Designing a minibinder against bacterial alanine--tRNA ligase

The target is a segment of bacterial alanine--tRNA ligase, the enzyme that attaches alanine to its tRNA. The site is the edge of a beta sheet and the helices flanking it, where a 74-residue minibinder lays its first strand alongside a target strand.

Target sequence: MLEGVEAKALRSMVDDFKNQLGSAIIVLGLAEENKVSLIVGVTKDLVSKIRAGDLVKFVAQQVGGKGGGRPDMALAGGTQPQNLESAIVSVKDWLQENL

Starting binder: EEEEEKEIRRRYKLLVIFILPNDGSAYPQFYLVPKTNTPTYYPDRVGNILFTFVMRVDENGDLVVKMSARRLPQ

Modelled complex:
Amino acid sequence: MLEGVEAKALRSMVDDFKNQLGSAIIVLGLAEENKVSLIVGVTKDLVSKIRAGDLVKFVAQQVGGKGGGRPDMALAGGTQPQNLESAIVSVKDWLQENL
Amino acid sequence: EEEEEKEIRRRYKLLVIFILPNDGSAYPQFYLVPKTNTPTYYPDRVGNILFTFVMRVDENGDLVVKMSARRLPQ
Repeated sequence: MLEGVEAKALRSMVDDFKNQLGSAIIVLGLAEENKVSLIVGVTKDLVSKIRAGDLVKFVAQQVGGKGGGRPDMALAGGTQPQNLESAIVSVKDWLQENL
Repeated sequence: EEEEEKEIRRRYKLLVIFILPNDGSAYPQFYLVPKTNTPTYYPDRVGNILFTFVMRVDENGDLVVKMSARRLPQ
């Protein structure tokens, strides 16, 4: 478990989205004054194309952080919450190159 | 005049959600969650599934989320 990462609620949301959607790539970011918590979830049918760890690292570097995890779920922390919106917006372009 | 952006970050957590569902219609969604123990309700939709999030920040500063979903008729 990464210190300073607010994982419990984010992990629960990813699990719920996976269960309800069945096939999805999910990126959640939670920002407050001085930190960012990130999680990426990838359903089983998509993990051969997109690994959660690769996507979470792409987002995390934009918010001054690092992370990793399993192919289906990865977490990261960061220190630059002001960059979270642009980091998440960039996910669409990253996915276009990797799907 | 004082900058209000710092005060917003002190009073709220920002939750950003990106989902790529099967139909490719997902967009990033942005939620400001007040740092209070009073629940706030956020309806949202992905395809034909309506999600309702009930979010609050507890006394320890931790986000608490309950989520429900139902499939909408056309």

Every structure and effect on binding described here is a computed prediction, not a measurement. Each mutant makes its changes to the incumbent, the best binder so far, and is compared with it. The starting binder is the first incumbent.

1. Q: Binder Lys35, in a loop, grazes target Glu32 and Glu33, while binder Val46, in strand 3, rests on target Leu21. What do Lys35Leu and Val46Pro do? A: They give a large predicted loss, and the incumbent stays. No reliable bound arrangement emerges. Proline lacks the backbone NH used in strand pairing and may disturb the binder's sheet, though neither change is tested alone.

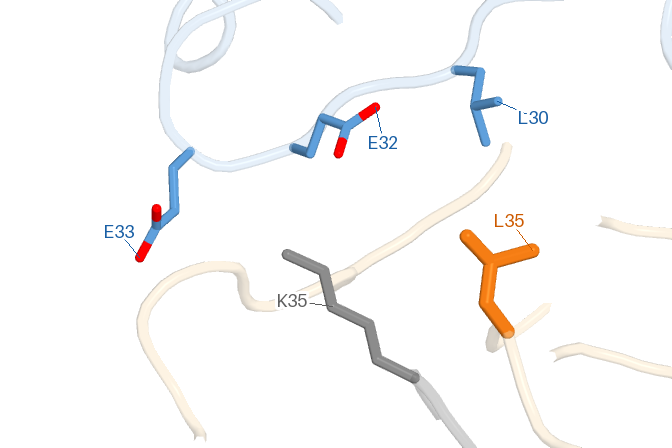
Lys35Leu overlaid on the incumbent's pose near target Leu30, Glu32 and Glu33, with the old side chain gray, the new one orange and target residues blue. Throughout, dashed lines are the polar contacts of just the one model drawn; a bond that most other predictions lack is treated as absent in the text.

2. Q: Binder Ile19 (strand 1) touches target Phe17, Leu21 and Ile26, and binder Phe51 (strand 4) touches target Phe17, Gln20 and Leu21. How does Ile19Thr with Phe51Asn fare? A: Predicted affinity is far lower, and the binder cannot be placed with confidence. Smaller, polar side chains probably cover this shared hydrophobic patch poorly.

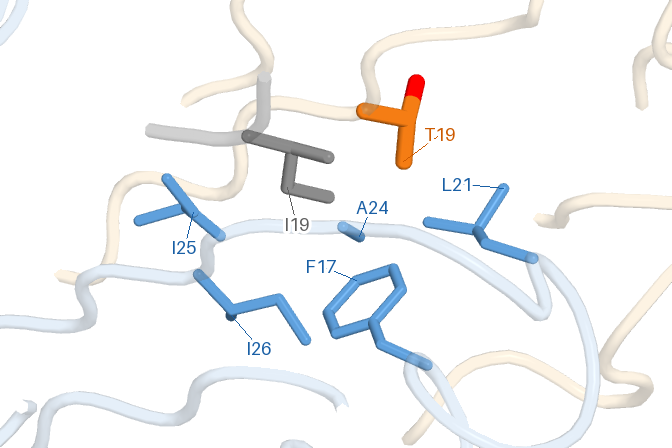
Ile19Thr overlaid on the incumbent's pose, near target Phe17, Leu21 and Ile26.

3. Q: In binder strand 5, Gly61 brushes target Glu6, and Met67 lies against target Asp16 and Phe17. What follows from Gly61Pro and Met67Tyr? A: The mutant is expected to be a much weaker binder, and its position is uncertain. Proline may forbid a backbone shape that glycine allows, or the rigid tyrosine ring may not fit where flexible methionine does.

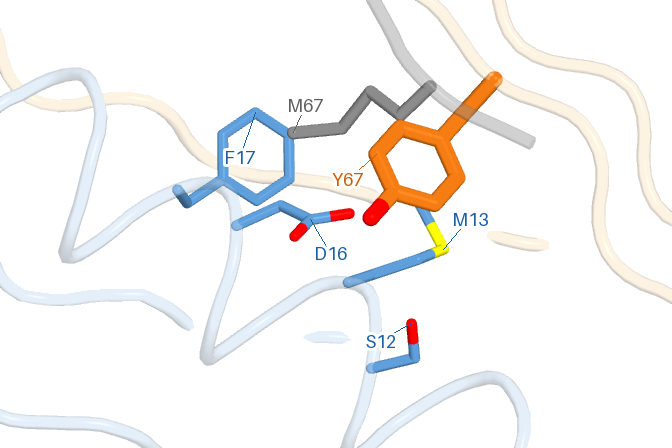
Met67Tyr overlaid on the incumbent's pose, near target Met13, Asp16 and Phe17.

4. Q: Along the same binder strand, Met67 meets target Asp16 and Phe17, and Ala69 meets target Gln20. What about Met67Glu with Ala69Gly? A: The pair is expected to hurt badly, and no dependable complex forms. Glutamate would bring negative charge beside target Asp16, while glycine removes a methyl group and loosens strands. Either could contribute.

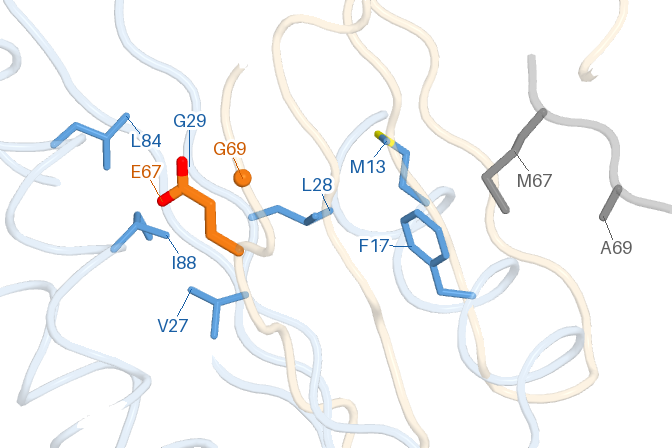
Met67Glu and Ala69Gly overlaid on the incumbent's pose, with target Met13, Phe17 and Leu28.

5. Q: Binder Phe30 (strand 2) sits against target Glu85, and binder Phe53 (strand 4) against target Met13 and Phe17. How do Phe30Lys and Phe53Met compare? A: They bring a large predicted gain, and this mutant becomes the incumbent. Lys30 forms a salt bridge with target Glu85, whereas Met53 only skims target Met13. Pairing an acid with a positive charge in place of an aromatic ring plausibly helps, but the credit cannot be divided between the changes.

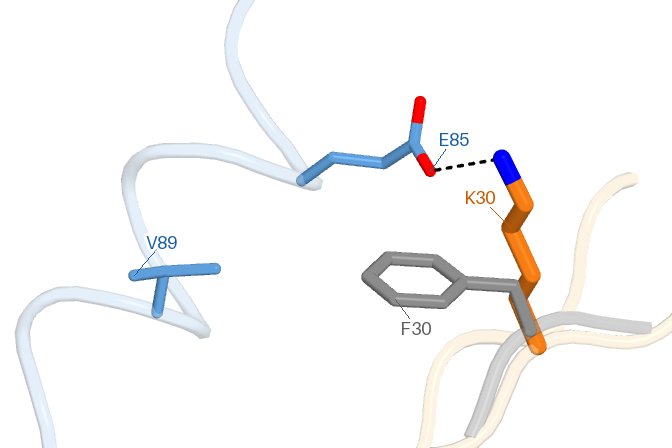
Phe30Lys with target Glu85 and Val89.

6. Q: Binder Lys13 (strand 1) makes salt bridges to target Glu6 and Glu32 and touches target Leu30. Binder Asp62 (strand 5) touches target Val5, near the like charge of target Glu6. What do Lys13Tyr and Asp62Asn do? A: Predicted affinity is about the same, so neither is kept. Tyr13 lies against target Leu30 and Glu32 without the salt bridges, Asn62 still meets target Val5, and binder Leu63 loses its hold on target Glu6. Relief of repulsion may offset the lost attraction.

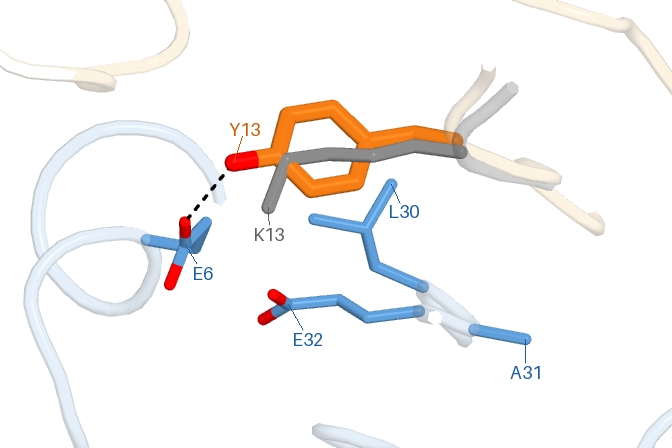
Lys13Tyr with target Glu6, Leu30 and Glu32.

7. Q: Binder Ile49 (strand 4) touches target Gln20. Binder Leu63 (strand 5) nestles against target Glu6 and Leu30, its backbone hydrogen bonding to that glutamate. How does Ile49Val with Leu63Asn fare? A: The result is a large predicted loss. Val49 reaches target Gln20 and Leu21, while Asn63 hydrogen bonds to target Glu6 but leaves target Leu30. Losing that nonpolar contact is a plausible cause.

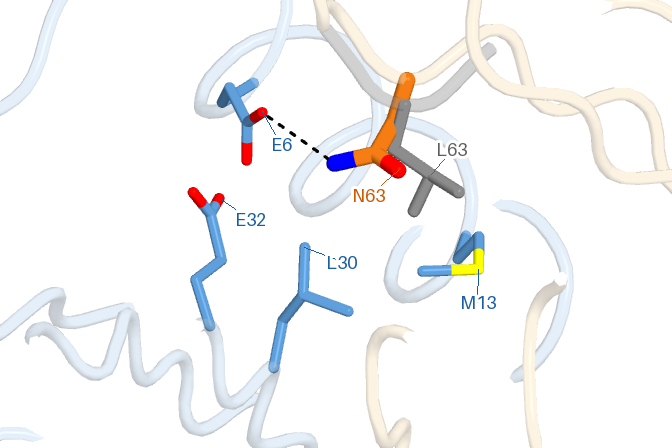
Leu63Asn with target Glu6, Met13 and Leu30.

8. Q: Binder Ile17 (strand 1) contacts target Phe17 and Leu28, and binder Met53 lightly touches target Met13. What comes of Ile17Phe and Met53Val? A: A much weaker binder is expected. The new phenylalanine keeps only target Leu28, and Val53 makes no lasting contact. The ring may be the wrong shape for the space between the target's helix and sheet, although the valine could also matter.

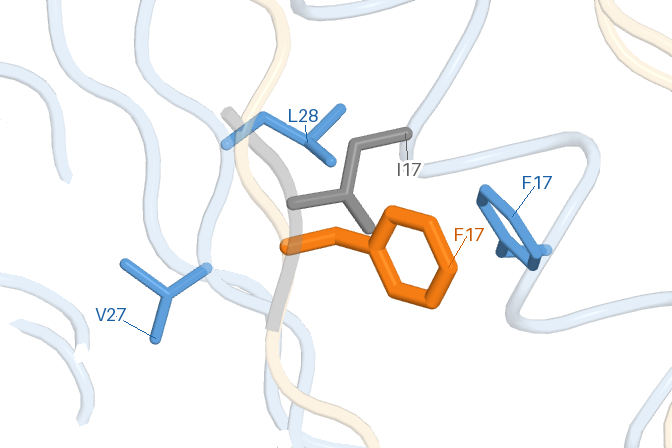
Binder Ile17Phe with target Phe17, Val27 and Leu28.

9. Q: In binder strand 1, Leu15 touches target Leu30, while Val16 pairs its backbone with target Gly29 and contacts target Leu84 and Ile88. What do Leu15Thr and Val16Ile do? A: Predicted affinity is far lower. Thr15 takes over target Gly29 and Ile88, and Ile16 moves to target Leu28. This suggests that the strand slips by one residue, so modest side-chain changes may upset the whole pairing.

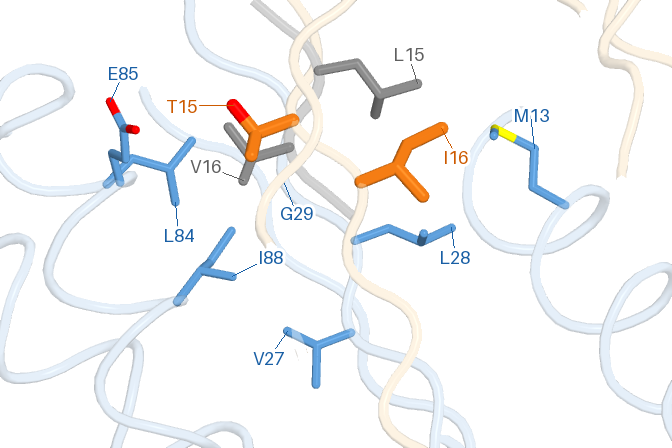
Leu15Thr and Val16Ile with target Leu28, Gly29, Leu84 and Ile88.

10. Q: Binder Lys35 lies at the fringe of target Glu32 and Glu33, and binder Met67 rests on target Asp16 and Phe17. What happens with Lys35Asn and Met67Asn? A: The predicted loss is large, with no trustworthy placement of the binder. Asparagine may be too short and polar to replace methionine against the aromatic ring, and removing a positive charge near the glutamates could add to the cost.

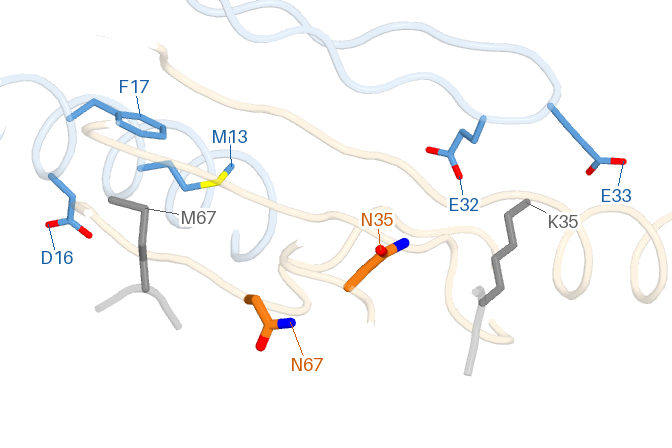
Met67Asn and Lys35Asn overlaid on the incumbent's pose, with target Asp16, Phe17, Glu32 and Glu33.

11. Q: Glu1, at the binder's tip, has no lasting target contact, while binder Leu63 holds target Glu6 and Leu30. How do Glu1Tyr and Leu63Lys fare? A: They are expected to hurt greatly. Neither new residue settles on the target, and binder Asp62 leaves target Val5. Lysine could in principle pair with target Glu6, but this spot appears to prefer leucine's nonpolar packing.

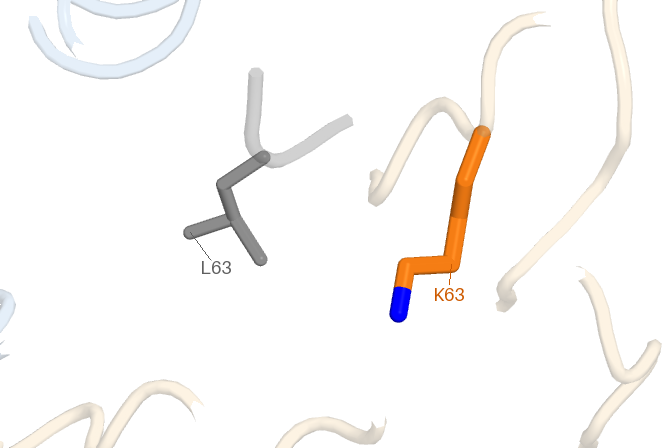
Leu63Lys, with the incumbent overlaid on the mutant's pose.

12. Q: Binder Leu14 (strand 1) pairs its backbone with target Ala31 and touches target Glu85. Binder Asn37, in a loop, has no steady partner on the target. What do Leu14Pro and Asn37Pro do? A: Predicted affinity is lower. Pro14 keeps a backbone hydrogen bond to target Ala31, presumably through its carbonyl, and leans on that alanine in place of target Glu85. Pro37 stays unengaged. Either proline may strain the local backbone.

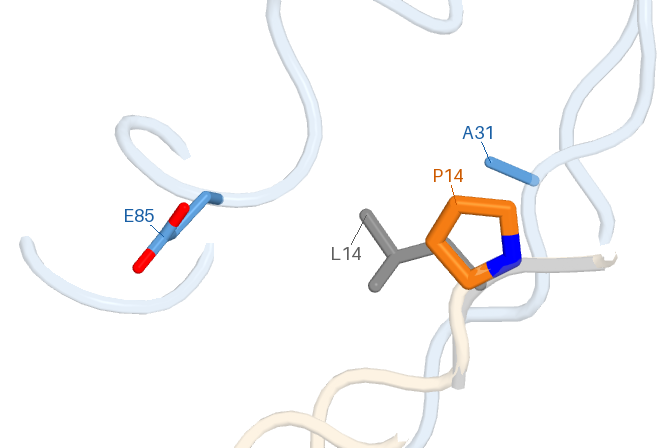
Leu14Pro with target Ala31 and Glu85.

13. Q: Binder Phe18 (strand 1) pairs its backbone with target Val27 and sets its ring against target Val91, Lys92 and Leu95, while binder Glu1 is free of steady contact. What follows from Glu1Asp and Phe18Asn? A: This mutant is expected to be a far weaker binder, and its placement is unresolved. The likelier cause is Asn18, too small and polar to fill the ring's space beside the target helix.

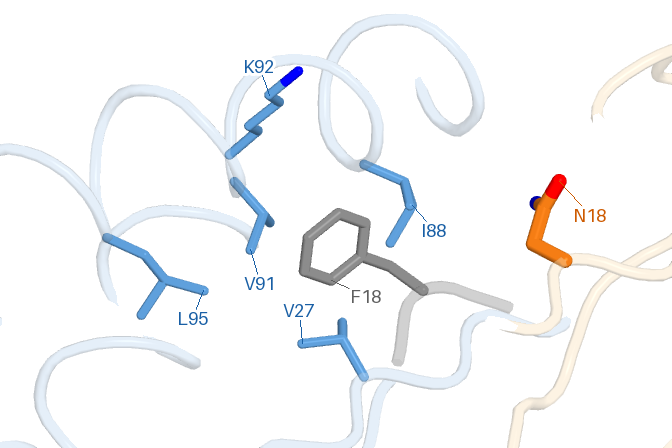
Phe18Asn overlaid on the incumbent's pose, with target Val27, Val91, Lys92 and Leu95.

14. Q: Binder Tyr12 (strand 1) just reaches target Ala31, and binder Asn22, in the loop after that strand, touches target Ser23 and shares a backbone hydrogen bond with it. What about Tyr12His with Asn22Pro? A: There is a large predicted loss. Neither new residue holds the target, and binder Arg10 and Lys13 lose their salt bridges to target Glu33 and Glu32, respectively. Both ends of the strand seem to loosen, but this pair alone cannot show which change is responsible.

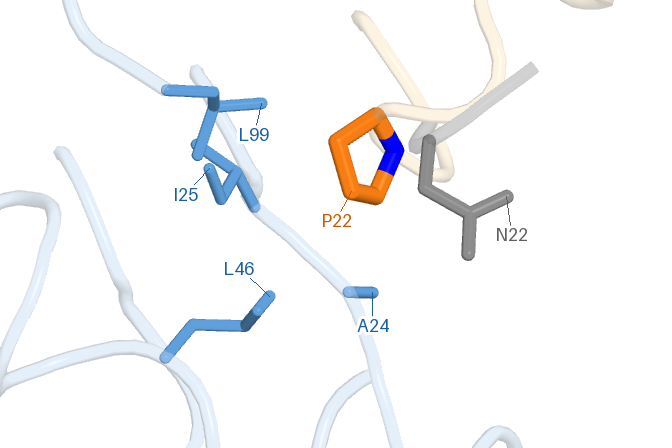
Asn22Pro, with the incumbent overlaid on the mutant's pose, near target Ala24, Ile25 and Leu99.

15. Q: Binder Leu14 meets target Ala31 and Glu85, and binder Asp62 touches target Val5 close to target Glu6. How do Leu14Ile and Asp62Ile fare? A: Predicted affinity falls steeply, and no convincing pose remains. The contacts do not explain this, since isoleucine generally suits strands and the change at position 62 removes a repulsive charge.

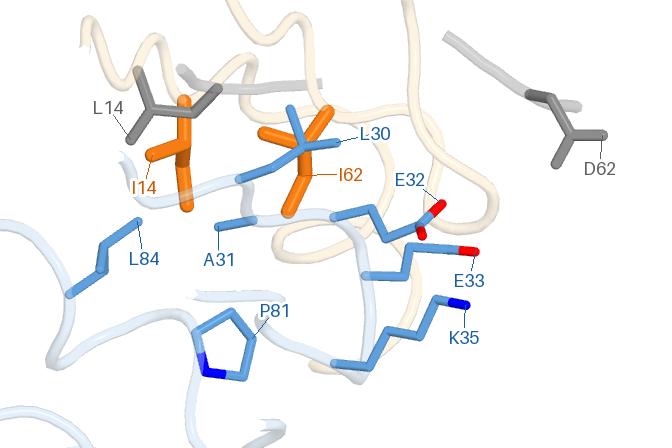
Leu14Ile and Asp62Ile overlaid on the incumbent's pose, with target Leu30, Ala31, Glu32 and Leu84.

16. Q: In binder strand 5, Leu63 contacts target Glu6 and Leu30, and Arg71 hydrogen bonds to the backbone of target Gln20. What do Leu63Ser and Arg71Pro do? A: Together they are expected to hurt severely. Ser63 only grazes target Val5, Glu6 and Ala9, and Pro71 loses the hydrogen bond. As with asparagine and lysine at position 63, contact with target Leu30 disappears, suggesting a shared cause, though each comes with another change.

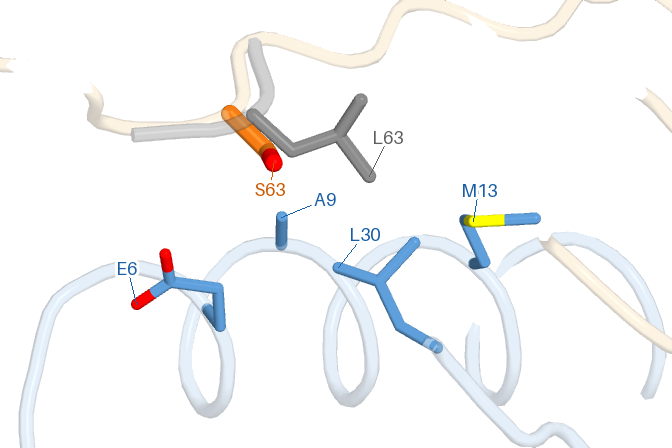
Leu63Ser with target Glu6, Ala9 and Leu30.

17. Q: Binder Glu1 has no regular target partner, and binder Asn22 pairs its backbone with target Ser23. What comes of Glu1Ser and Asn22Pro? A: Predicted affinity is essentially unchanged, and the incumbent stays. Pro22 rests on target Ser23 without the hydrogen bond, and binder Phe51 gains contact with target Gln20 and Leu21. Proline can thus be tolerated here, which points to Tyr12His, alone or in combination, as the trouble in mutant 14.

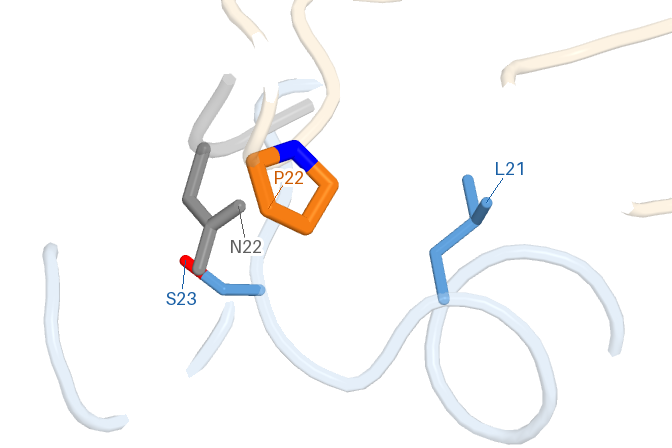
Asn22Pro with target Leu21 and Ser23.

18. Q: Binder Lys30 forms a salt bridge with target Glu85, and binder Met67 lies on target Asp16 and Phe17. How does Lys30Tyr with Met67Lys fare? A: A much weaker binder is predicted, with no reliable position on the target. Tyrosine cannot make the salt bridge, and lysine's charge may suit target Phe17 poorly despite the neighboring aspartate.

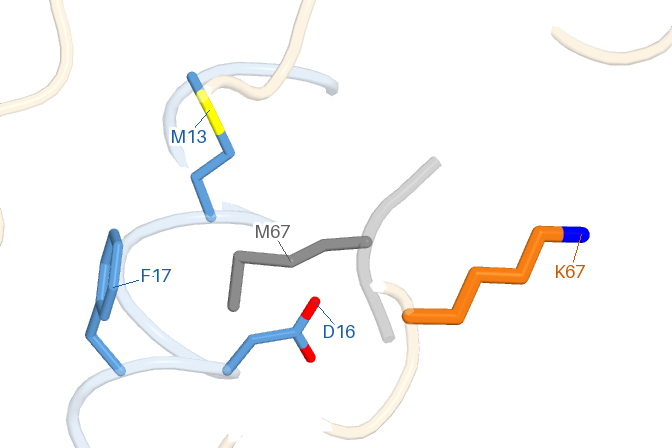
Met67Lys overlaid on the incumbent's pose, with target Met13, Asp16 and Phe17.

19. Q: Binder Pro21, ending strand 1, skims target Leu21, Ser23 and Ala24, while binder Asp44 (strand 3) makes no lasting contact. What do Pro21Leu and Asp44Leu do? A: Predicted affinity is higher, and this mutant becomes the incumbent. Binder Leu21 settles against target Leu21, and binder Leu44 reaches target Phe17. Binder Ile19 and Phe51 also gain contact with target Leu21. The new leucines probably cover this hydrophobic patch more fully, though their separate shares are unknown.

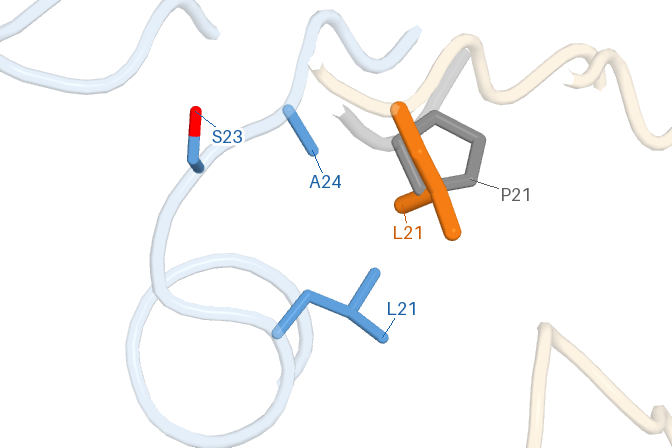
Binder Pro21Leu with target Leu21, Ser23 and Ala24.

The best design overall is mutant 19, which carries Pro21Leu, Phe30Lys, Asp44Leu and Phe53Met. It is expected to be a much stronger binder than the start, and its interface is modelled with confidence.

Final binder: EEEEEKEIRRRYKLLVIFILLNDGSAYPQKYLVPKTNTPTYYPLRVGNILFTMVMRVDENGDLVVKMSARRLPQ

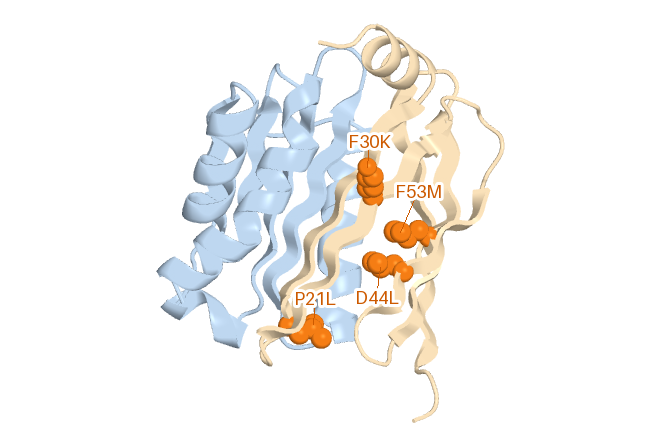
The final complex, with the target pale blue, the binder pale orange and side chains that differ from the start as orange spheres.

The predictions favor a binder that extends the target's sheet. The backbones of binder Leu14, Val16, Phe18 and Leu20 pair with target Ala31, Gly29, Val27 and Ile25, respectively. On one face of that strand, binder Val16, Phe18 and Leu20 offer nonpolar side chains to the target helix bearing Ile88, Val91 and Leu95. On the other, aliphatic binder Leu15, Ile17 and Ile19 cover target Leu30, Leu28 and Ile26.

Around this strand, the favored design covers target Phe17 and Leu21 with hydrophobic residues at binder positions 19, 21, 44, 46 and 51. It keeps a flexible methionine at binder position 67 against target Phe17, and a leucine at binder position 63 against target Leu30. At the acidic rim it uses positive side chains: binder Arg10 for target Glu33, binder Lys13 for target Glu6 and Glu32, and binder Lys30 for target Glu85. The Lys13 charge appears dispensable when binder Asp62 is neutralized too.

Because the changes come in pairs, advice on any single position is an inference. With that caution, the predictions argue against polar or charged replacements at binder positions 15, 18, 19, 51, 63 and 67, aromatic rings at 17 and 67, and new prolines within the binder's strands.